# Design review of a minibinder against archaeal adenylate kinase

The target is an archaeal adenylate kinase, possibly a single domain of it.

Target sequence: MKVFIVTGSVCTGKTTLAKLIAKKHHAIYINVNELIKEYKLYSNYDKKFKSYIVDSKKLNKFLIRLIKNSRNNLVLDSHLTHYLPSKYVDLCYVTKCELKELKKRLMKRRYSKEKVRENLDAEILDVCLVEALENKHKVKVIDTTKGINL

Starting binder: MKKKYEELIFLAEELFKYVKPGSDAWKELSAIYKEVLENVDKGDKEVYKKLRQDLFDFIANLRGVPLGMRDNS

A model of the two together, with the target as the first chain:
Amino acid sequence: MKVFIVTGSVCTGKTTLAKLIAKKHHAIYINVNELIKEYKLYSNYDKKFKSYIVDSKKLNKFLIRLIKNSRNNLVLDSHLTHYLPSKYVDLCYVTKCELKELKKRLMKRRYSKEKVRENLDAEILDVCLVEALENKHKVKVIDTTKGINL
Amino acid sequence: MKKKYEELIFLAEELFKYVKPGSDAWKELSAIYKEVLENVDKGDKEVYKKLRQDLFDFIANLRGVPLGMRDNS
Repeated sequence: MKVFIVTGSVCTGKTTLAKLIAKKHHAIYINVNELIKEYKLYSNYDKKFKSYIVDSKKLNKFLIRLIKNSRNNLVLDSHLTHYLPSKYVDLCYVTKCELKELKKRLMKRRYSKEKVRENLDAEILDVCLVEALENKHKVKVIDTTKGINL
Repeated sequence: MKKKYEELIFLAEELFKYVKPGSDAWKELSAIYKEVLENVDKGDKEVYKKLRQDLFDFIANLRGVPLGMRDNS
């Protein structure tokens, strides 16, 4: 049984890539951001940003249990999946997107200026890739600016 | 590396809009920004990693939440 994770800044093409990986490897696609809301895997709600502040300990505990109980290959999709210990993950995909294109995608979501800026800052500072490497994941970087080829 | 430093310049310049001139935060940001400018044409990778981390930590302190810890709502 194989476990794939897809991380990357918001709007960098994670879901599109994750669904292609699921098809290629006959894996079950898991929308982790939906699980965070459904199982309340957060510590607080930020009213200004209209978003939850995720509790990585709660998230990891939930995802590790999901992995241990699975008989099928999994693809886990969220910008927070790289906090999983690397021993549970066979391959970590990091999606990236050039800033000009990323800004266009973020603005289509009708995010506030502050929220667009925070997500651009996350991509500028390479947060997902840096943290995935710090957590010792085997990483494959996918640039989605012009589409995805697997 | 020059493009990566230019992105740090862009990020730092926008951050100045959220800090009061003369404050401790302003002085800290000013020092980071100066070091980014001094290194943009040199392209040192280890200096870049330090400056990236300095800005990440500065933003986390300024906003109260580290970048990347919000959900995608």

Every structure and binding outcome here is a computational prediction, with no experimental measurement behind it.

1. The first mutant makes D71→L in the starting design, its parent. Binder D71, in the C-terminal tail, rests against target Y52 and hydrogen bonds to its backbone through both main chain and side chain. Predicted affinity goes down. L71 keeps the main-chain bond and packs against target N33, I36 and K37, but this alone may not repay the lost side-chain bond. The parent stays.

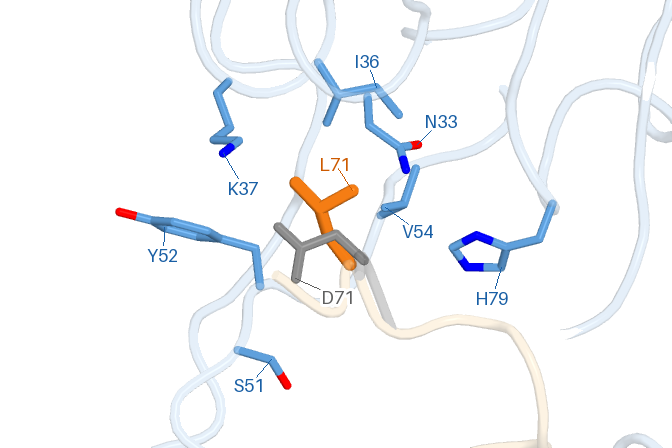
D71→L near target N33, I36, K37 and Y52, with the old side chain gray, the new one orange and target residues blue. These views use one predicted model apiece and draw its polar contacts as dashes; a bond that most other predictions lack is treated as absent in the text.

2. This mutant combines L11→F, F56→M, L67→V and D71→S. Binder L11 in helix 1 contacts target R117, D121, I124 and L125. F56 in helix 3 and L67 in the tail share target V127, and D71 holds target Y52. The variant is dropped, predicted to bind far worse. No reliable pose emerges, so the cause cannot be located.

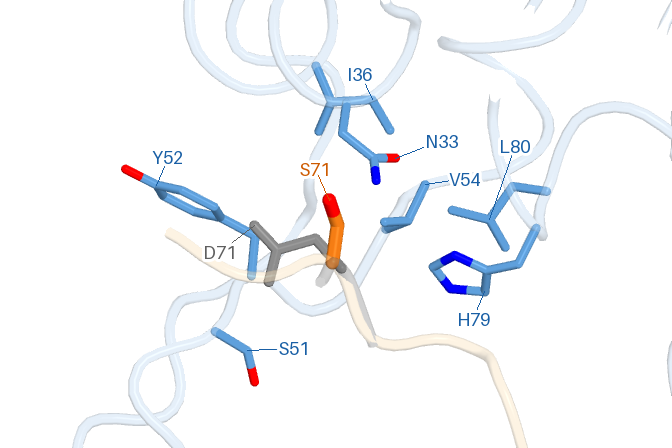
D71→S beside target N33, I36 and Y52.

3. The mutations are R52→A, I59→T, L67→D and R70→N. In helix 3, R52 holds target L125 and V130, while I59 grazes D121 and L125. Binder L67 lies against target E118, D121 and V127, and R70 forms salt bridges with target D46 and E118. Once these are made, the modelled interaction is severely undermined, with no dependable pose. Removing two arginines and adding a carboxylate plausibly suits this acidic surface poorly.

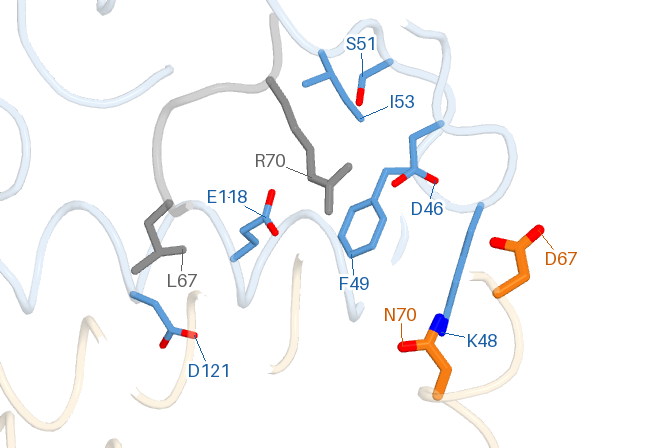
R70→N and L67→D laid onto the parent's pose, near target D46, E118 and D121.

4. A31→K accompanies D71→L. Binder A31, in helix 2, has no lasting target contact, while D71 pairs with target Y52. The predicted outcome is essentially unchanged affinity, and the parent stays. L71 packs against target N33, I36, K37 and Y52. Comparison with mutant 1 suggests that K31 offsets the leucine's cost, though it makes no contact that explains how.

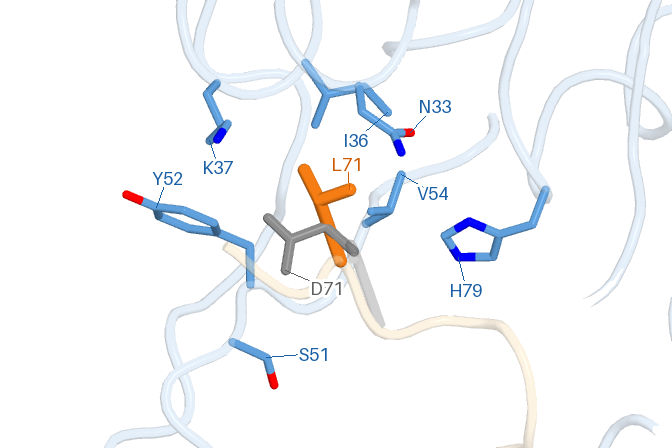
D71→L among target N33, I36, K37 and Y52.

5. R52→Y replaces the arginine that hydrogen bonds to the backbone of target L125 and leans on L125 and V130. Predicted affinity is sharply down. The tyrosine keeps those contacts, so they do not explain the loss. Arginine's charge may matter near target D126. Elsewhere, binder E7 leaves target L99, and binder D71 loses part of its hold on target Y52.

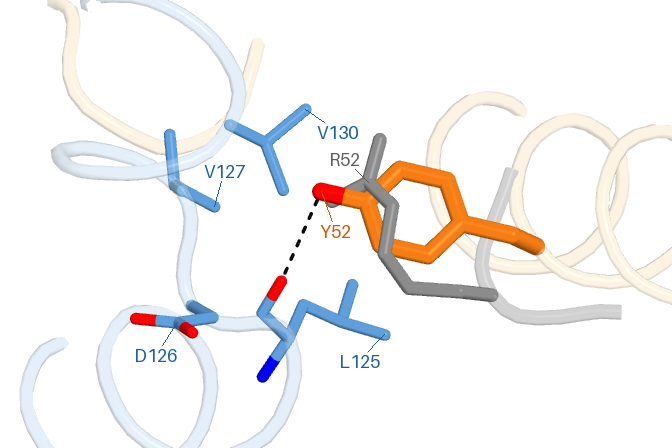
R52→Y beside target L125, D126, V127 and V130.

6. This mutant carries L8→I, L11→F, L67→T and S73→N. Binder L8 skims target I124 and L125, where L11 packs. L67 meets target E118, D121 and V127, and the terminal S73 hydrogen bonds to target K37 and K115. The variant is expected to bind far worse and is discarded. Its placement is uncertain. It shares L11→F and the loss of L67 with mutant 2, but neither change is isolated.

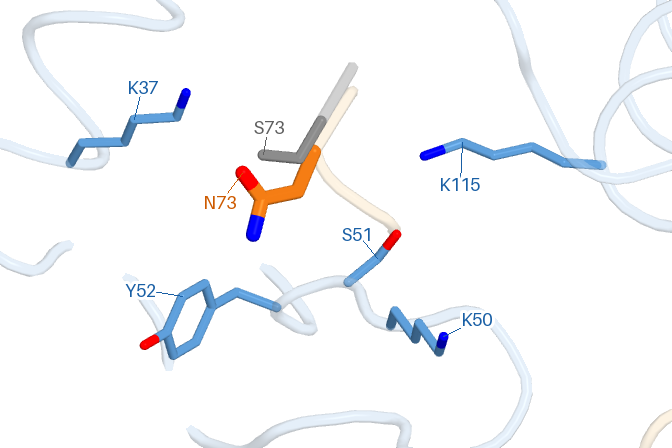
S73→N near target K37, S51 and K115.

7. R52→W, G68→K, D71→L and S73→W come together. The old residues hydrogen bond to target L125, H79, Y52 and K37, respectively. With these in place, the predicted interaction is greatly weakened and no trustworthy pose remains. The added bulk may crowd a tail that approaches the target closely through its backbone.

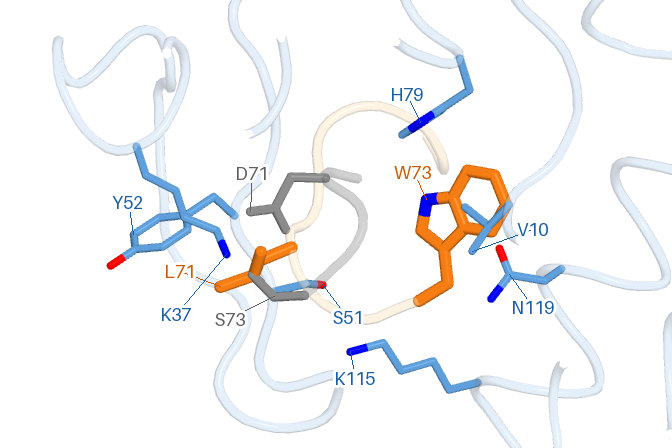
S73→W and D71→L laid onto the parent's pose, near target K37, Y52 and K115.

8. The mutations are P21→K, A60→Y, L67→P and D71→L. Binder P21 and A60 lack stable target contacts, L67 touches target E118, D121 and V127, and D71 holds target Y52. The prediction is about the same affinity, so the parent stays. P67 shifts to target L125, and L71 again meets target N33, I36 and K37. Leucine at 67 thus appears replaceable, at least in this combination.

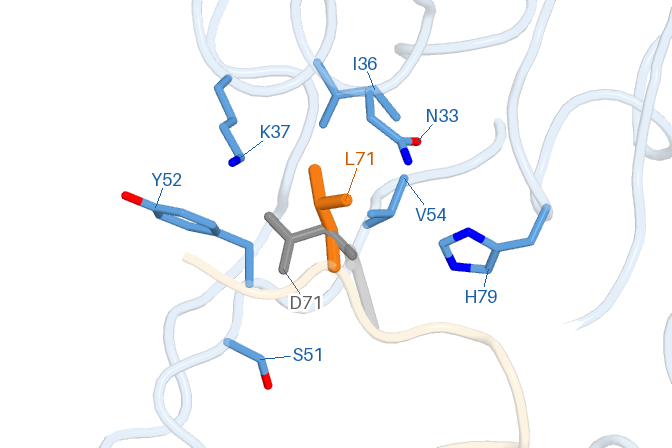
D71→L with target N33, I36, K37 and Y52.

9. M69→N and D71→Y both alter the tail. Binder M69 packs against target L80 and Y83 and pairs backbones with V54, as D71 does with target Y52. Computed affinity falls steeply, and the binder cannot be placed reliably. A short polar asparagine probably fills the methionine's hydrophobic site poorly, although the tyrosine could also contribute.

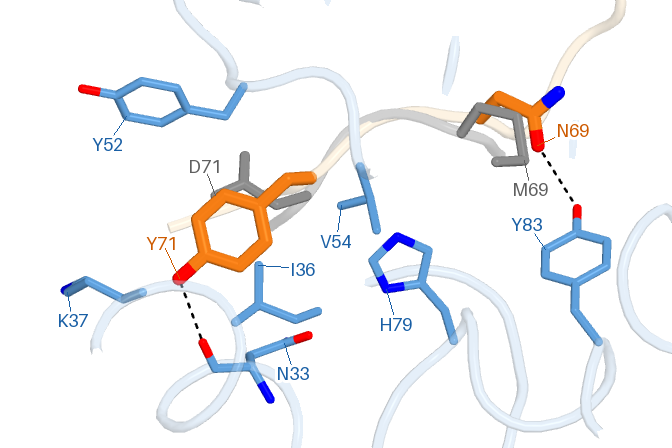
D71→Y and M69→N near target Y52, V54 and Y83.

10. This mutant makes K4→R, L11→V, E14→Q and R52→L. Binder K4 brushes target I124 and D126, L11 and R52 share target L125, and E14 forms a salt bridge with target R117. The variant is dropped for much poorer predicted binding. With no settled pose, lost charges and thinner packing are only candidate explanations.

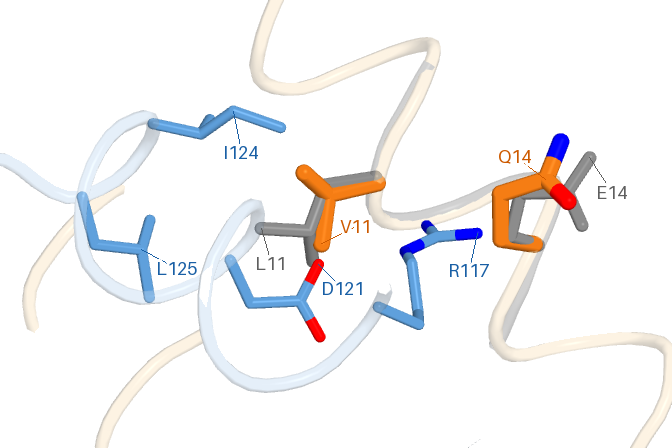
L11→V and E14→Q laid onto the parent's pose, facing target R117, D121, I124 and L125.

11. R52→V is paired with V65→G. Binder R52 contacts target L125 and V130, and V65 in the tail sits on target I53. Once both are made, the modelled interaction is badly undermined and the pose is unresolved. Valine cannot supply arginine's side-chain hydrogen bond and glycine has no side chain to pack, so two separate holds may be lost.

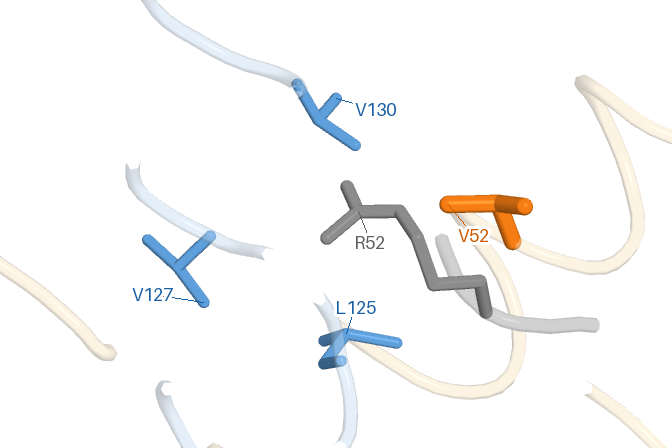
R52→V near target L125, V127 and V130.

12. G22→D, A25→D and W26→Y join D71→L. The first three lie around the start of binder helix 2 without persistent target contacts, while D71 bonds to target Y52. The predicted outcome is a gain of affinity, and this mutant becomes the parent. Of the four, only L71 engages the target, packing against N33, I36 and K37 and keeping the Y52 backbone bond. Since D71→L alone fares worse, the other mutations probably help as a group, perhaps through the binder's fold or charge.

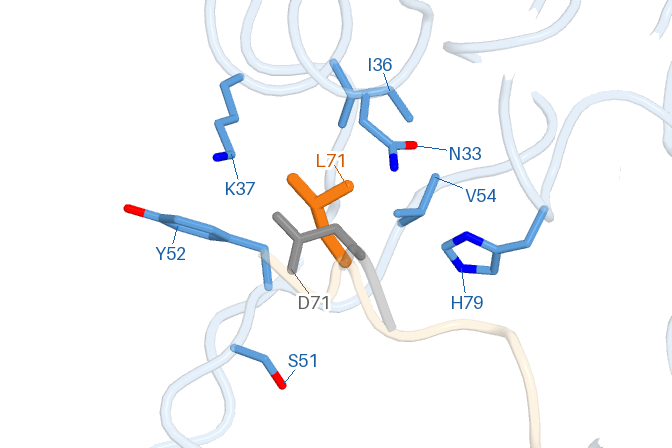
D71→L next to target N33, I36, K37 and Y52.

13. The mutations are E7→S, L8→I, R52→K and M69→L. Binder E7 touches target L99, L8 skims I124 and L125, R52 rests on L125, and M69 packs against L80 and Y83. Predicted affinity is far down, with no credible pose. No single cause can be assigned, but preserving charge at 52 and hydrophobicity at 8 and 69 does not protect this combination.

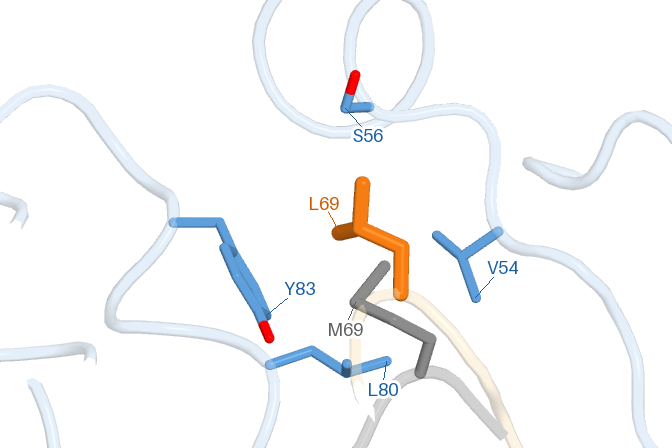
M69→L beside target V54, L80 and Y83.

14. V65→A shortens the binder side chain that sits on target I53. The variant is predicted to bind far worse and is dropped. A65 makes no stable contact, binder G68 loses its hydrogen bond to target H79, and binder R70 stops packing against target F49 and E118. The branched valine likely anchors the tail and positions the residues that follow.

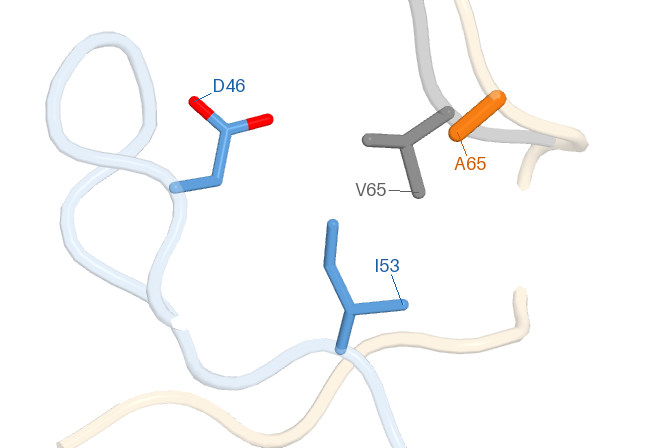
V65→A near target D46 and I53.

15. R52→W comes with L67→H. Binder R52 lies on target L125, and L67 against target E118, D121 and V127. With both made, the computed interaction is much weaker and yields no clear pose. Rigid aromatic rings may fit poorly here, consistent with R52→Y, though the two effects cannot be separated.

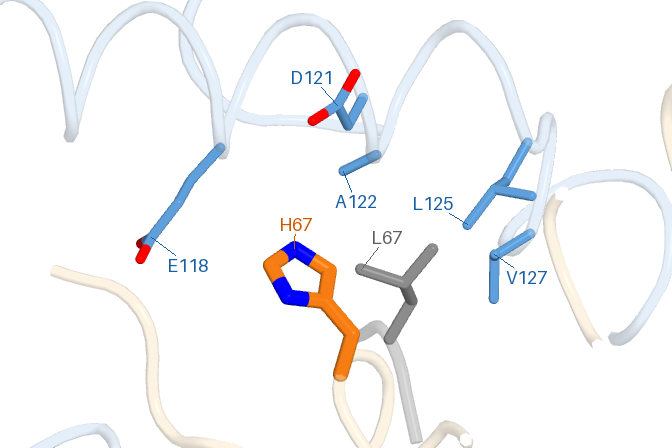
L67→H among target E118, D121, L125 and V127.

16. P21→K and V36→A change a binder loop and helix 2, at positions that do not steadily touch the target. The prediction is higher affinity, and both pass into the parent. Neither new residue joins the interface, but binder R52 regains its backbone bond to target L125 and its packing on V130, both lost in mutant 12. A subtle adjustment of the helices may be responsible.

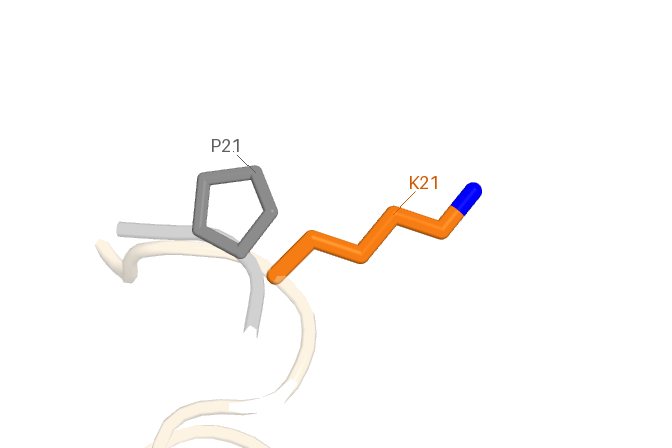
P21→K, with no target residue close enough to draw.

17. Y18→E replaces a helix 1 residue with no lasting target contact. Predicted affinity goes up, and this mutant becomes the parent. E18 only grazes target R117, so attraction between opposite charges is a likelier reason than close packing.

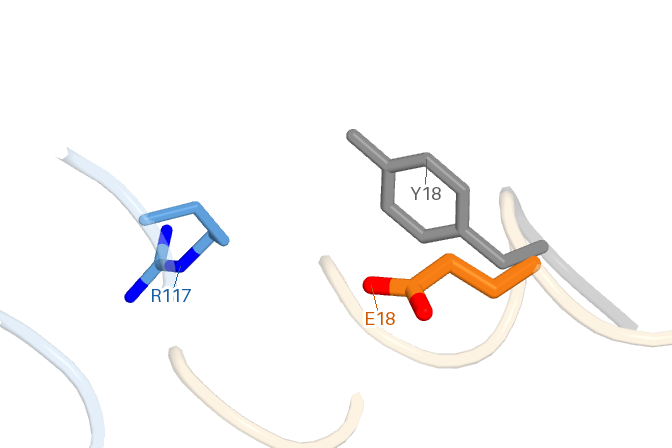
Y18→E near target R117.

18. R52→H and R63→Q remove two arginines from helix 3. R52 holds target L125 and V130, and R63 forms salt bridges with target E118 and D121. The variant is set aside, with far worse expected binding. H52 keeps target L125 but loses V130, while Q63 trades both salt bridges for contact with target F49. Losing positive charge against this acidic stretch probably outweighs a new bridge between binder E18 and target R117.

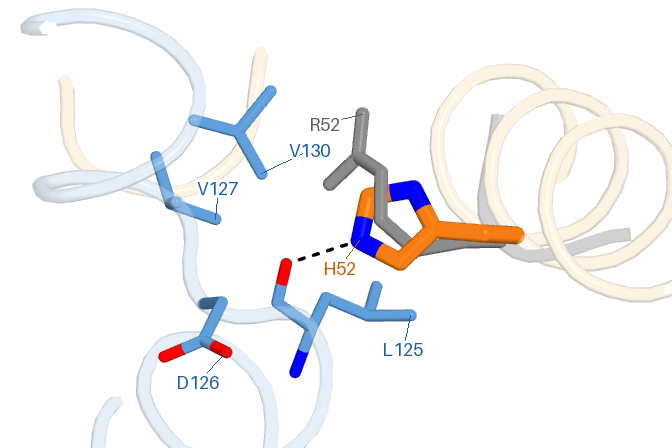
R52→H beside target L125, D126, V127 and V130.

19. L11→Y enlarges the binder residue lying against target D121, I124 and L125. Once it is made, the predicted interaction is strongly undermined. Y11 reaches target L99 and L120 and hydrogen bonds to D121, but leaves L125, and binder E14 loses its salt bridge to target R117. The ring seems to displace helix 1, at a cost its new contacts do not recover.

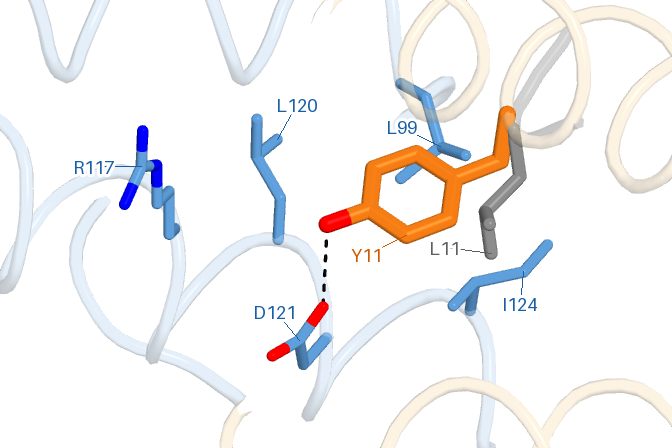
L11→Y with the parent laid onto the new pose, near target L99, R117, L120, D121 and I124.

The best design is mutant 17, which carries Y18→E, P21→K, G22→D, A25→D, W26→Y, V36→A and D71→L. It is predicted to bind far better than the start, and its interface is modelled with confidence.

Final binder: MKKKYEELIFLAEELFKEVKKDSDDYKELSAIYKEALENVDKGDKEVYKKLRQDLFDFIANLRGVPLGMRLNS

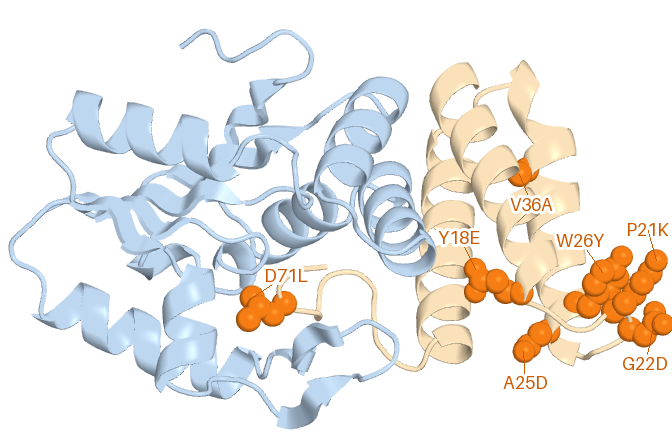
The final complex, with the target pale blue, the binder pale orange and side chains that differ from the start as orange spheres.

The predictions favor a binder that covers target I124, L125 and V127 with hydrophobic side chains, here F10, L11, L55, F56 and L67, and surrounds them with complementary charges. Binder K4 pairs with target D126, R63 with target E118 and D121, and E14 with target R117, with E18 close by. Arginine is preferred at 52, where every mutant with a replacement fares far worse, although only tyrosine is tested alone.

In the tail, the predictions favor V65 on target I53, M69 on target L80 and Y83, and R70 between target D46 and E118, together with backbone hydrogen bonds to target Y52, V54 and H79. Leucine at 71 is part of a gain only alongside changes away from the interface, and binder positions 21 to 36 offer room for such changes. The clearest things to avoid are an aromatic ring at 11 or 52, a smaller side chain at 65, and combinations that strip arginines from the face meeting the target's acidic residues.